Designing a minibinder against a BrnT family toxin

The chemical problem at this site is that greasy and charged side chains sit close together. The target, a BrnT family toxin from Pseudomonadota, presents a proline-rich loop and a helical surface where isoleucine, alanine and methionine lie near lysine and glutamate, with arginines on nearby strands. A binder has to cover nonpolar surface without stranding polar groups away from water.

The target sequence is: MGEKIAGFDWDEGNWPKCGKHGVSLDEIEQVLRHMTFRIPDPNPGETRYRTAGRAPDGRIVFIVYTHRERDGYIYLRLISARHMHDKEVRAYEQIEKAMAKPADG

The starting design is a 77-residue minibinder that meets the target with two helices: DDDDDYEKNLREMIESFLKYFKKIKSKEAKKGFVELFKFQLDEWYDEVSKKIDDEEELEKLEKIIKEALRDFRKMIR

Computed backbone of the complex, before any changes:
Amino acid sequence: MGEKIAGFDWDEGNWPKCGKHGVSLDEIEQVLRHMTFRIPDPNPGETRYRTAGRAPDGRIVFIVYTHRERDGYIYLRLISARHMHDKEVRAYEQIEKAMAKPADG
Amino acid sequence: DDDDDYEKNLREMIESFLKYFKKIKSKEAKKGFVELFKFQLDEWYDEVSKKIDDEEELEKLEKIIKEALRDFRKMIR
Repeated sequence: MGEKIAGFDWDEGNWPKCGKHGVSLDEIEQVLRHMTFRIPDPNPGETRYRTAGRAPDGRIVFIVYTHRERDGYIYLRLISARHMHDKEVRAYEQIEKAMAKPADG
Repeated sequence: DDDDDYEKNLREMIESFLKYFKKIKSKEAKKGFVELFKFQLDEWYDEVSKKIDDEEELEKLEKIIKEALRDFRKMIR
């Protein structure tokens, strides 16, 4: 059974602070709704996750987020978001291609 | 003390990535994730090199990084 993701957890503790790198709230939510991978990120006190995805303008957004659980549902809470540097983009595109081949792979 | 902490932190980062890396099924995805991890380690090393002056410690850290990446790349084959 996969987790029950109900939505996003926004408040003054993470927004507008997390918009300081120029990634809009709508872009962040779209990337998170369509994420194809997540890597656990060791952190004292709480588990965080790293992921990435393409925004509507074609740029790749790198995201660190965590979970907040309420009433058996999980909400995604943004920790940070930025566009990928050029050197990171090639590695991401390799992952993206690998994840796009699930049919009869 | 601080030098020992840097090596310990590096080995913990490598071990955490190794646990995740072993779960990846796709060979192409493994290649991409190793390269992303390399960029993470390069940034980490650059920041550490600004904080310590000990060339022997920096060479040790760099050797650990290079060997870990070599090992991960062999695991793809």

All structures and binding effects here are computed rather than measured, so read them as predictions. Each trial makes substitutions in the best binder so far, called the parent sequence, and is compared with it.

Trial 1 changes leucine 36 to tyrosine in helix 2, and predicted binding is essentially unchanged. The leucine rests against target Glu88, Ala91 and Ile95, while the tyrosine keeps Ile95 and reaches Met84 and Tyr92. Other contacts come and go across the interface, which suggests an even trade. Leucine stays.

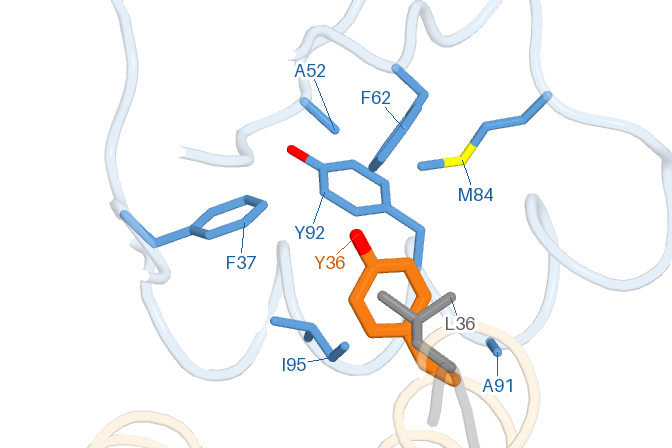
Leucine 36 to tyrosine, with the old side chain in gray, the new one in orange and target residues, including Met84, Tyr92 and Ile95, in blue. Each close-up shows one of several predicted models, with close polar atoms joined by dashes; the text counts only contacts that most of the models share.

Trial 2 changes phenylalanine 39 to leucine, also in helix 2. Predicted affinity is about the same, and the substitution is not kept. Both side chains lie against target Lys87 and Glu88, so this contact does not seem to need an aromatic ring.

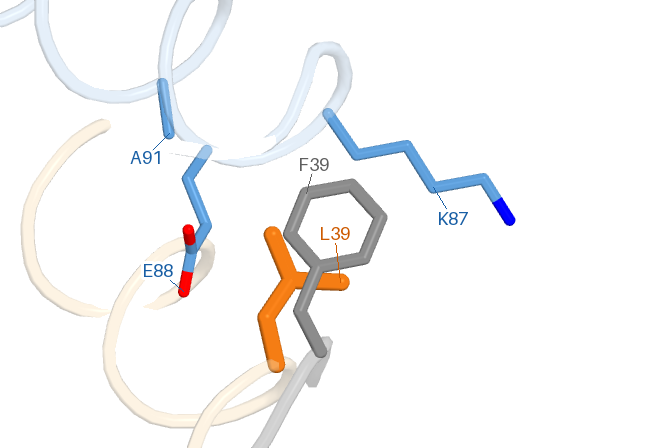
Phenylalanine 39 to leucine, beside target Lys87, Glu88 and Ala91.

Trial 3 combines phenylalanine 33 to leucine with glutamate 43 to tyrosine, both in helix 2, and is predicted to impair binding. In the parent sequence, Phe33 touches target Phe37, Ile39, Ile95 and Met99, while Glu43 sits near the like charge of target Glu88. The variant cannot be placed reliably on the target. Lost packing may outweigh any relief of repulsion, but either substitution could be responsible.

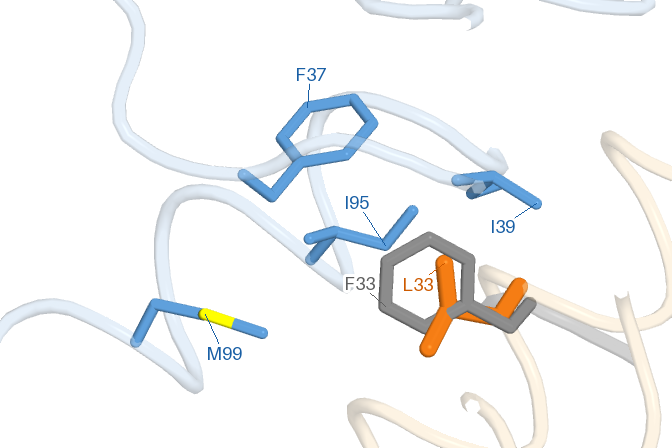
Phenylalanine 33 to leucine, with target Phe37, Ile39, Ile95 and Met99.

Trial 4 changes methionine 13 to phenylalanine in helix 1, and the result is expected to be a weaker binder. The methionine has no consistent target contact at this stage, and the variant has no dependable binding geometry, so contacts do not explain the loss. A rigid ring may simply fit poorly here.

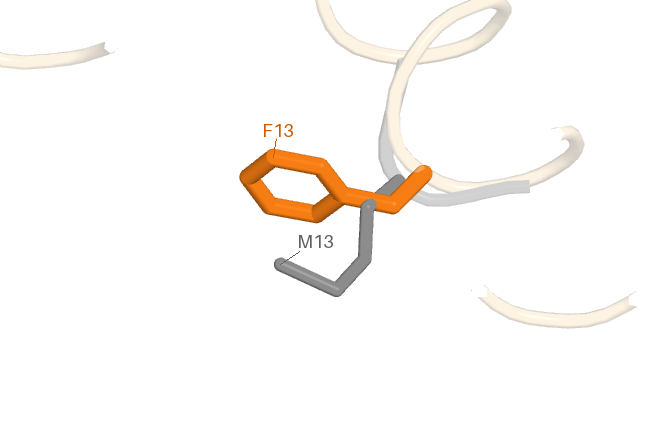
Methionine 13 to phenylalanine, overlaid on the parent's pose, with no target residue near enough to draw.

Trial 5 changes glutamate 35 to isoleucine in helix 2, leaving predicted binding much as it was. The glutamate only grazes target Ala91, whereas isoleucine settles against it. That small nonpolar contact apparently adds little, and the parent sequence stands.

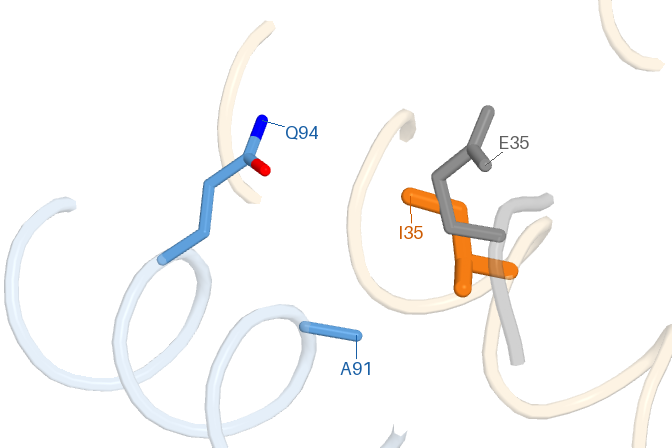
Glutamate 35 to isoleucine, near target Ala91 and Gln94.

Trial 6 changes phenylalanine 33 to proline. Predicted affinity is far lower, and the variant's position on the target is uncertain. The ring that bridged the target's loop and helix is gone. Proline also lacks the backbone NH needed for helical hydrogen bonding, so it probably distorts helix 2.

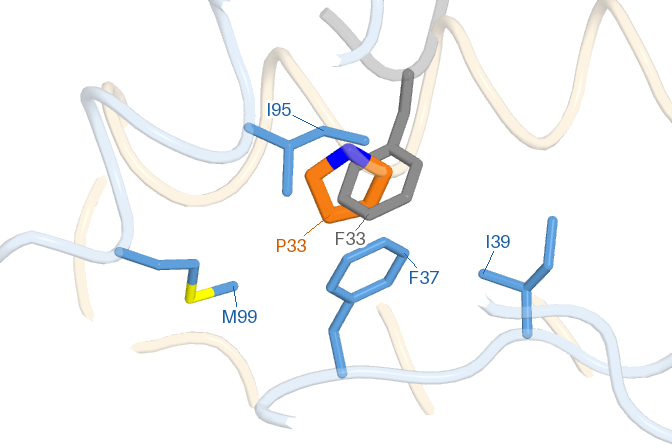
Phenylalanine 33 to proline, with target Phe37, Ile39, Ile95 and Met99.

Trial 7 pairs phenylalanine 33 to valine with phenylalanine 39 to tyrosine, and predicted binding is reduced. No trustworthy bound arrangement emerges. Valine has less reach toward the hydrophobic patch around target Ile95, and tyrosine adds a hydroxyl to the ring that lay against target Lys87 and Glu88. Their effects cannot be separated.

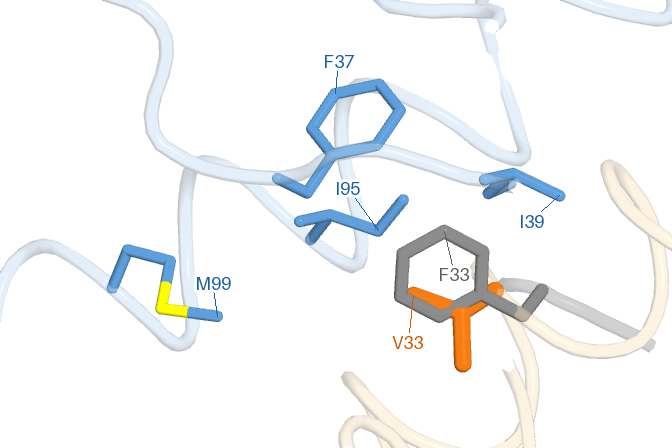
Phenylalanine 33 to valine, with target Phe37, Ile39, Ile95 and Met99.

Trial 8 changes phenylalanine 33 to glutamine and glutamate 35 to phenylalanine. This is expected to be a much weaker binder, again without a reliable placement. A polar amide plausibly suits the hydrophobic patch badly, though the large ring replacing a glancing contact with target Ala91 may also contribute.

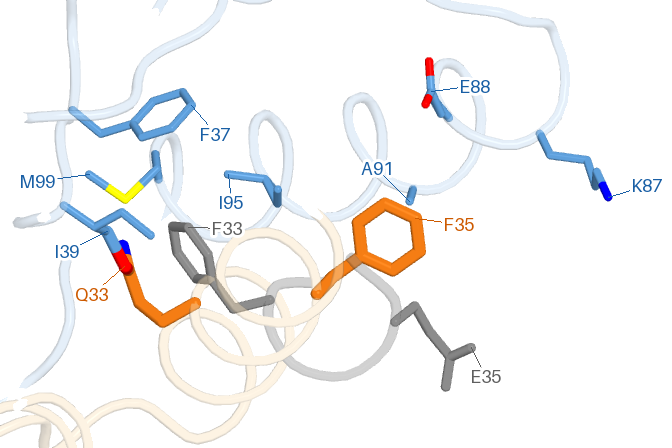
Phenylalanine 33 to glutamine and glutamate 35 to phenylalanine, with target residues including Phe37, Ile39, Ala91 and Ile95.

Trial 9 changes asparagine 9 to lysine in helix 1, and predicted binding is improved. The asparagine has no stable partner on the target, but lysine lies along Pro42, Asn43 and Pro44 of the loop. No salt bridge appears, so its long hydrocarbon stem may matter more than its charge. Binder Met13 also gains packing against target Arg50, and binder Trp44 a hydrogen bond to target Asn43, while binder Phe33 loses target Phe37. This variant becomes the parent sequence.

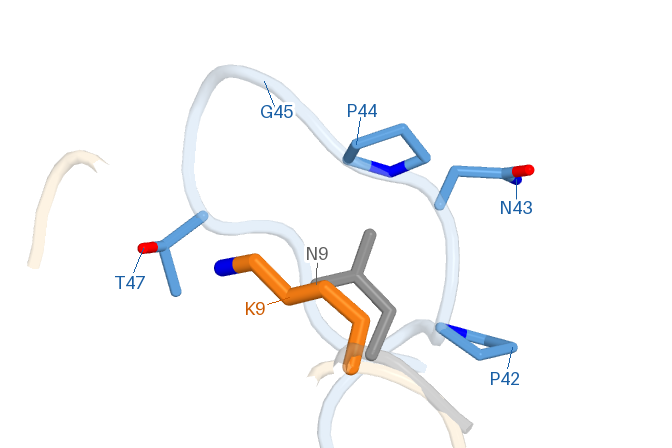
Asparagine 9 to lysine, with the old binder overlaid on the new pose beside target Pro42, Asn43 and Pro44.

Trial 10 combines phenylalanine 17 to tyrosine with phenylalanine 39 to leucine. Predicted affinity is higher, and both are carried forward. In helix 1, Tyr17 sits against target Ile39, which the phenylalanine only brushed. Binder Leu39 keeps the contacts with target Lys87 and Glu88, and binder Glu35 now meets target Ala91. The neutral result for leucine in trial 2 points toward the tyrosine, although that test used a different parent sequence.

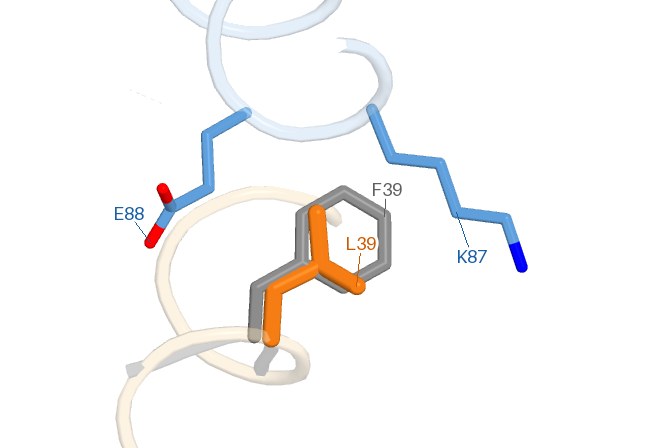
Phenylalanine 39 to leucine, beside target Lys87 and Glu88.

Trial 11 changes aspartate 5 to glutamate and phenylalanine 33 to valine, a pair that is predicted to improve binding. Both enter the parent sequence. In helix 1, Glu5 retains the contact with target Pro44 and, being one carbon longer, reaches the backbone of Gly45 with a hydrogen bond. Binder Phe33 by now leans only on target Ile95, and valine does the same, which may be why it is acceptable here despite trial 7. Binder Glu28 also gains a hydrogen bond to target Gln94, and binder Ala29 contacts target Met99. Neither substitution can be credited alone.

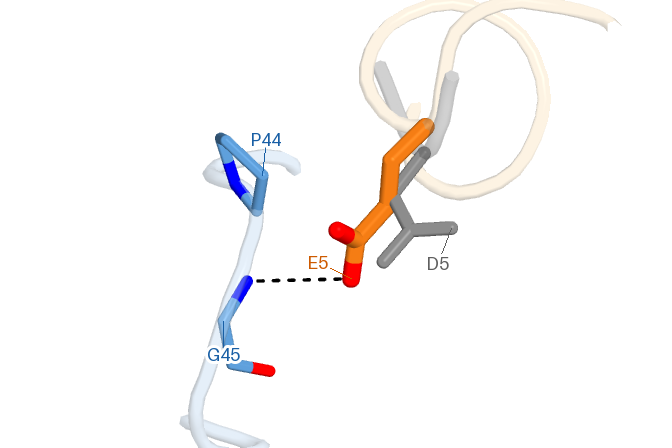
Aspartate 5 to glutamate, beside target Pro44 and Gly45.

Trial 12 changes tyrosine 20 to leucine in helix 1 and tryptophan 44 to phenylalanine in helix 2. Predicted affinity is lower. Leucine keeps target Ile39 but gives up the tyrosine's contact with Phe37 and its hydrogen bond to the Arg38 backbone. Phenylalanine still covers target Pro42 but cannot replace the tryptophan's hydrogen bond to Asn43. Each substitution removes a polar link to the loop, and either could account for the loss.

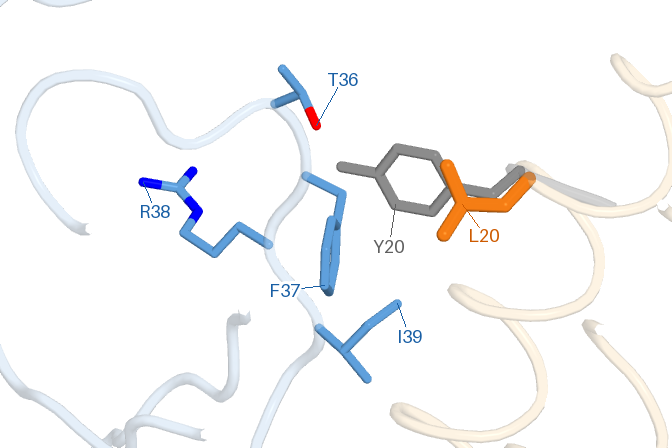
Tyrosine 20 to leucine, near target Phe37, Arg38 and Ile39.

Trial 13 changes methionine 13 to serine, with little effect on predicted binding. Methionine now contacts target Ile39, Pro42 and Arg50. Serine instead hydrogen bonds to the backbone of target Pro40, and binder Lys9 regains contact with target Asn43. These gains seem to offset the lost packing, and the parent sequence is retained.

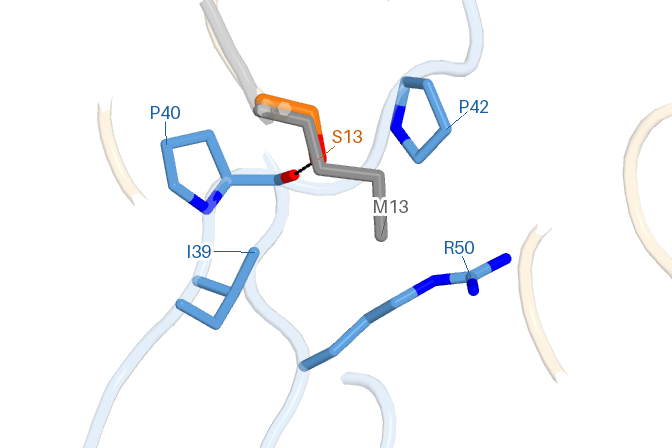
Methionine 13 to serine, with target Ile39, Pro40, Pro42 and Arg50.

Trial 14 combines methionine 13 to serine with serine 16 to glycine, both in helix 1. Predicted affinity stays about level, so neither is kept. Binder Ser13 bonds to the target's Pro40 backbone and touches Pro42. Glycine only skims target Ile39 and Pro40, where serine sat against Pro40, and binder Tyr20 loses its links to target Arg38 and Ile39.

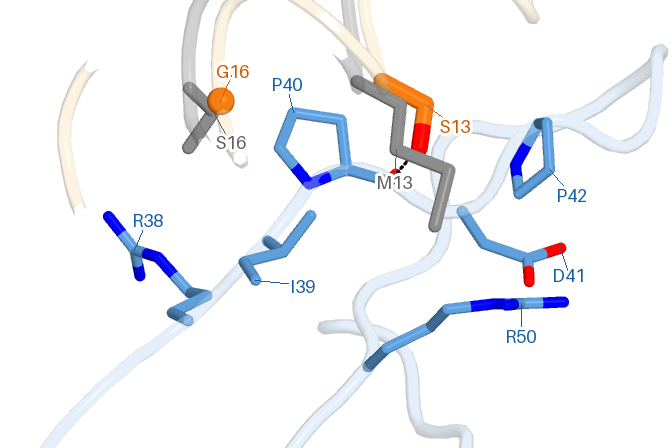
Methionine 13 to serine and serine 16 to glycine, with target Arg38 through Pro42 and Arg50.

Trial 15 changes serine 16 to glycine alone, and predicted binding is effectively unchanged. Packing against target Pro40 fades, and binder Tyr20 again loses its hydrogen bond to the target's Arg38 backbone and its contact with Ile39. That bond therefore seems dispensable here and may not by itself explain trial 12. Serine stays.

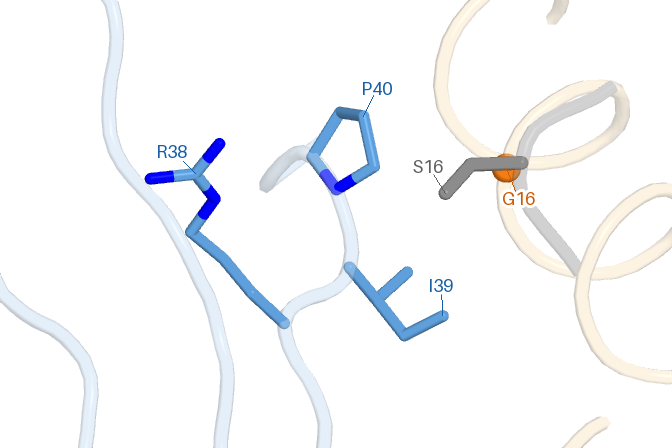
Serine 16 to glycine, beside target Arg38, Ile39 and Pro40.

Trial 16 changes glutamate 28 to lysine and alanine 29 to valine in helix 2, giving what is expected to be a weaker binder. Binder Glu28 hydrogen bonds to target Gln94 through both backbone and side chain, whereas lysine makes only faint contact with Gln94 and Ala98. Valine touches target Ala98 as well as the Met99 that alanine reached. Its branched bulk may hold the helix away from Gln94.

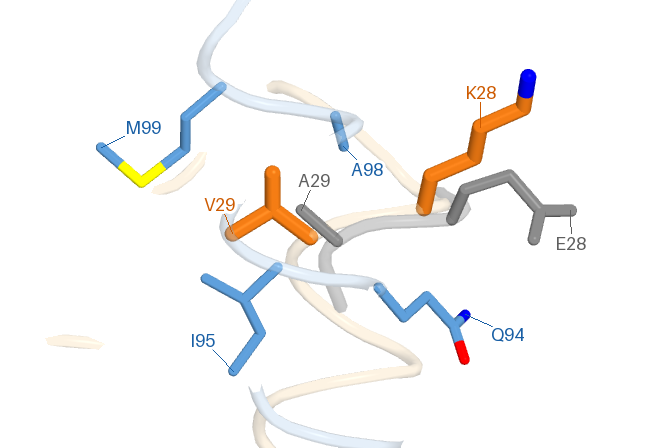
Glutamate 28 to lysine and alanine 29 to valine, with target Gln94, Ile95, Ala98 and Met99.

Trial 17 changes glutamate 28 to lysine alone. Predicted affinity is about the same, and the parent sequence stands. The side-chain hydrogen bond to target Gln94 goes, but the backbone one survives, and binder Ile24 picks up target Met99. By inference, the loss in trial 16 comes from the valine, alone or together with lysine.

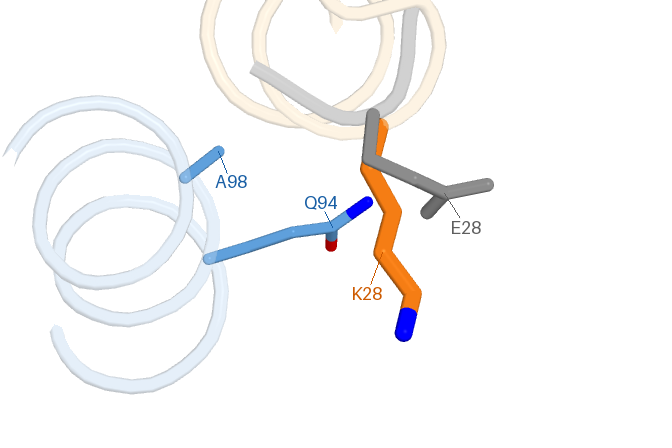
Glutamate 28 to lysine, near target Gln94 and Ala98.

Trial 18 changes tyrosine 20 to arginine and leucine 36 to histidine, and predicted binding is sharply reduced. In the parent sequence, Tyr20 covers target Phe37 and Ile39, and Leu36 lies against target Met84 and Glu88. The variant has no credible docked structure. Putting polar side chains at both packing positions is a likely cause, though their shares are unknown.

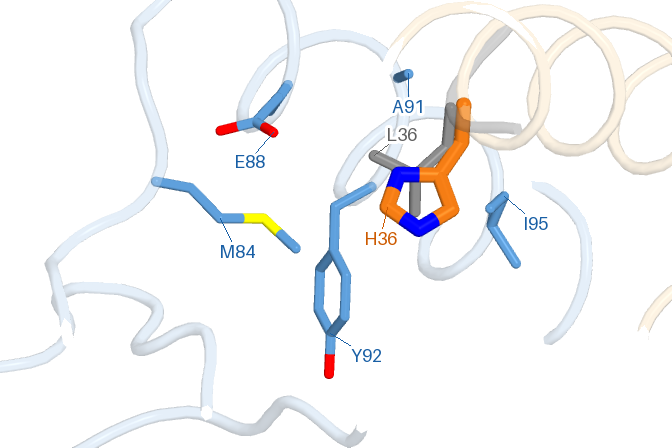
Leucine 36 to histidine, overlaid on the parent's pose, with target residues including Met84, Glu88 and Ile95.

The best design overall comes from trial 11 and is expected to be a much stronger binder than the starting design. It carries Glu5, Lys9, Tyr17, Val33 and Leu39.

Its sequence is: DDDDEYEKKLREMIESYLKYFKKIKSKEAKKGVVELFKLQLDEWYDEVSKKIDDEEELEKLEKIIKEALRDFRKMIR

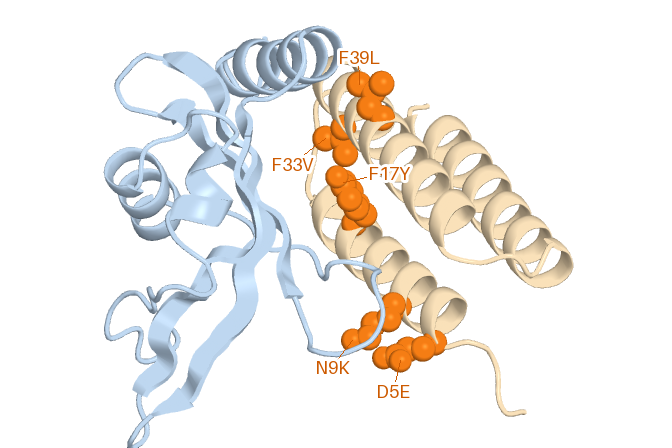
The final complex, with the target in pale blue, the binder in pale orange and side chains that differ from the start as orange spheres.

For this target, the predictions favor a first helix that follows the loop from Phe37 to Gly45. That means long side chains at binder positions 5 and 9, which join Tyr6 around target Pro44, and tyrosines at 17 and 20 against target Ile39. Binder position 13 accepts methionine or serine, and position 16 serine or glycine.

On the second helix, they favor a small residue at 29 facing target Met99, a hydrophobic one at 33 facing Ile95, and nonpolar or aromatic side chains at 36 and 39 over Met84, Lys87 and Glu88. Polar contacts complete the modeled interface: binder Glu28 with target Gln94, binder Trp44 with target Asn43, binder Gln40 with target Arg50 and Glu88, and a salt bridge from binder Glu43 to target Arg82. Of these, only position 28 is varied alone, and its side-chain bond appears optional.

The predictions argue against proline at binder position 33 and phenylalanine at 13. Less certainly, because the evidence comes from paired substitutions, they also disfavor extra bulk at 29, strongly polar replacements at 20, 33 and 36, and trimming the aromatic residues at 20 and 44 together.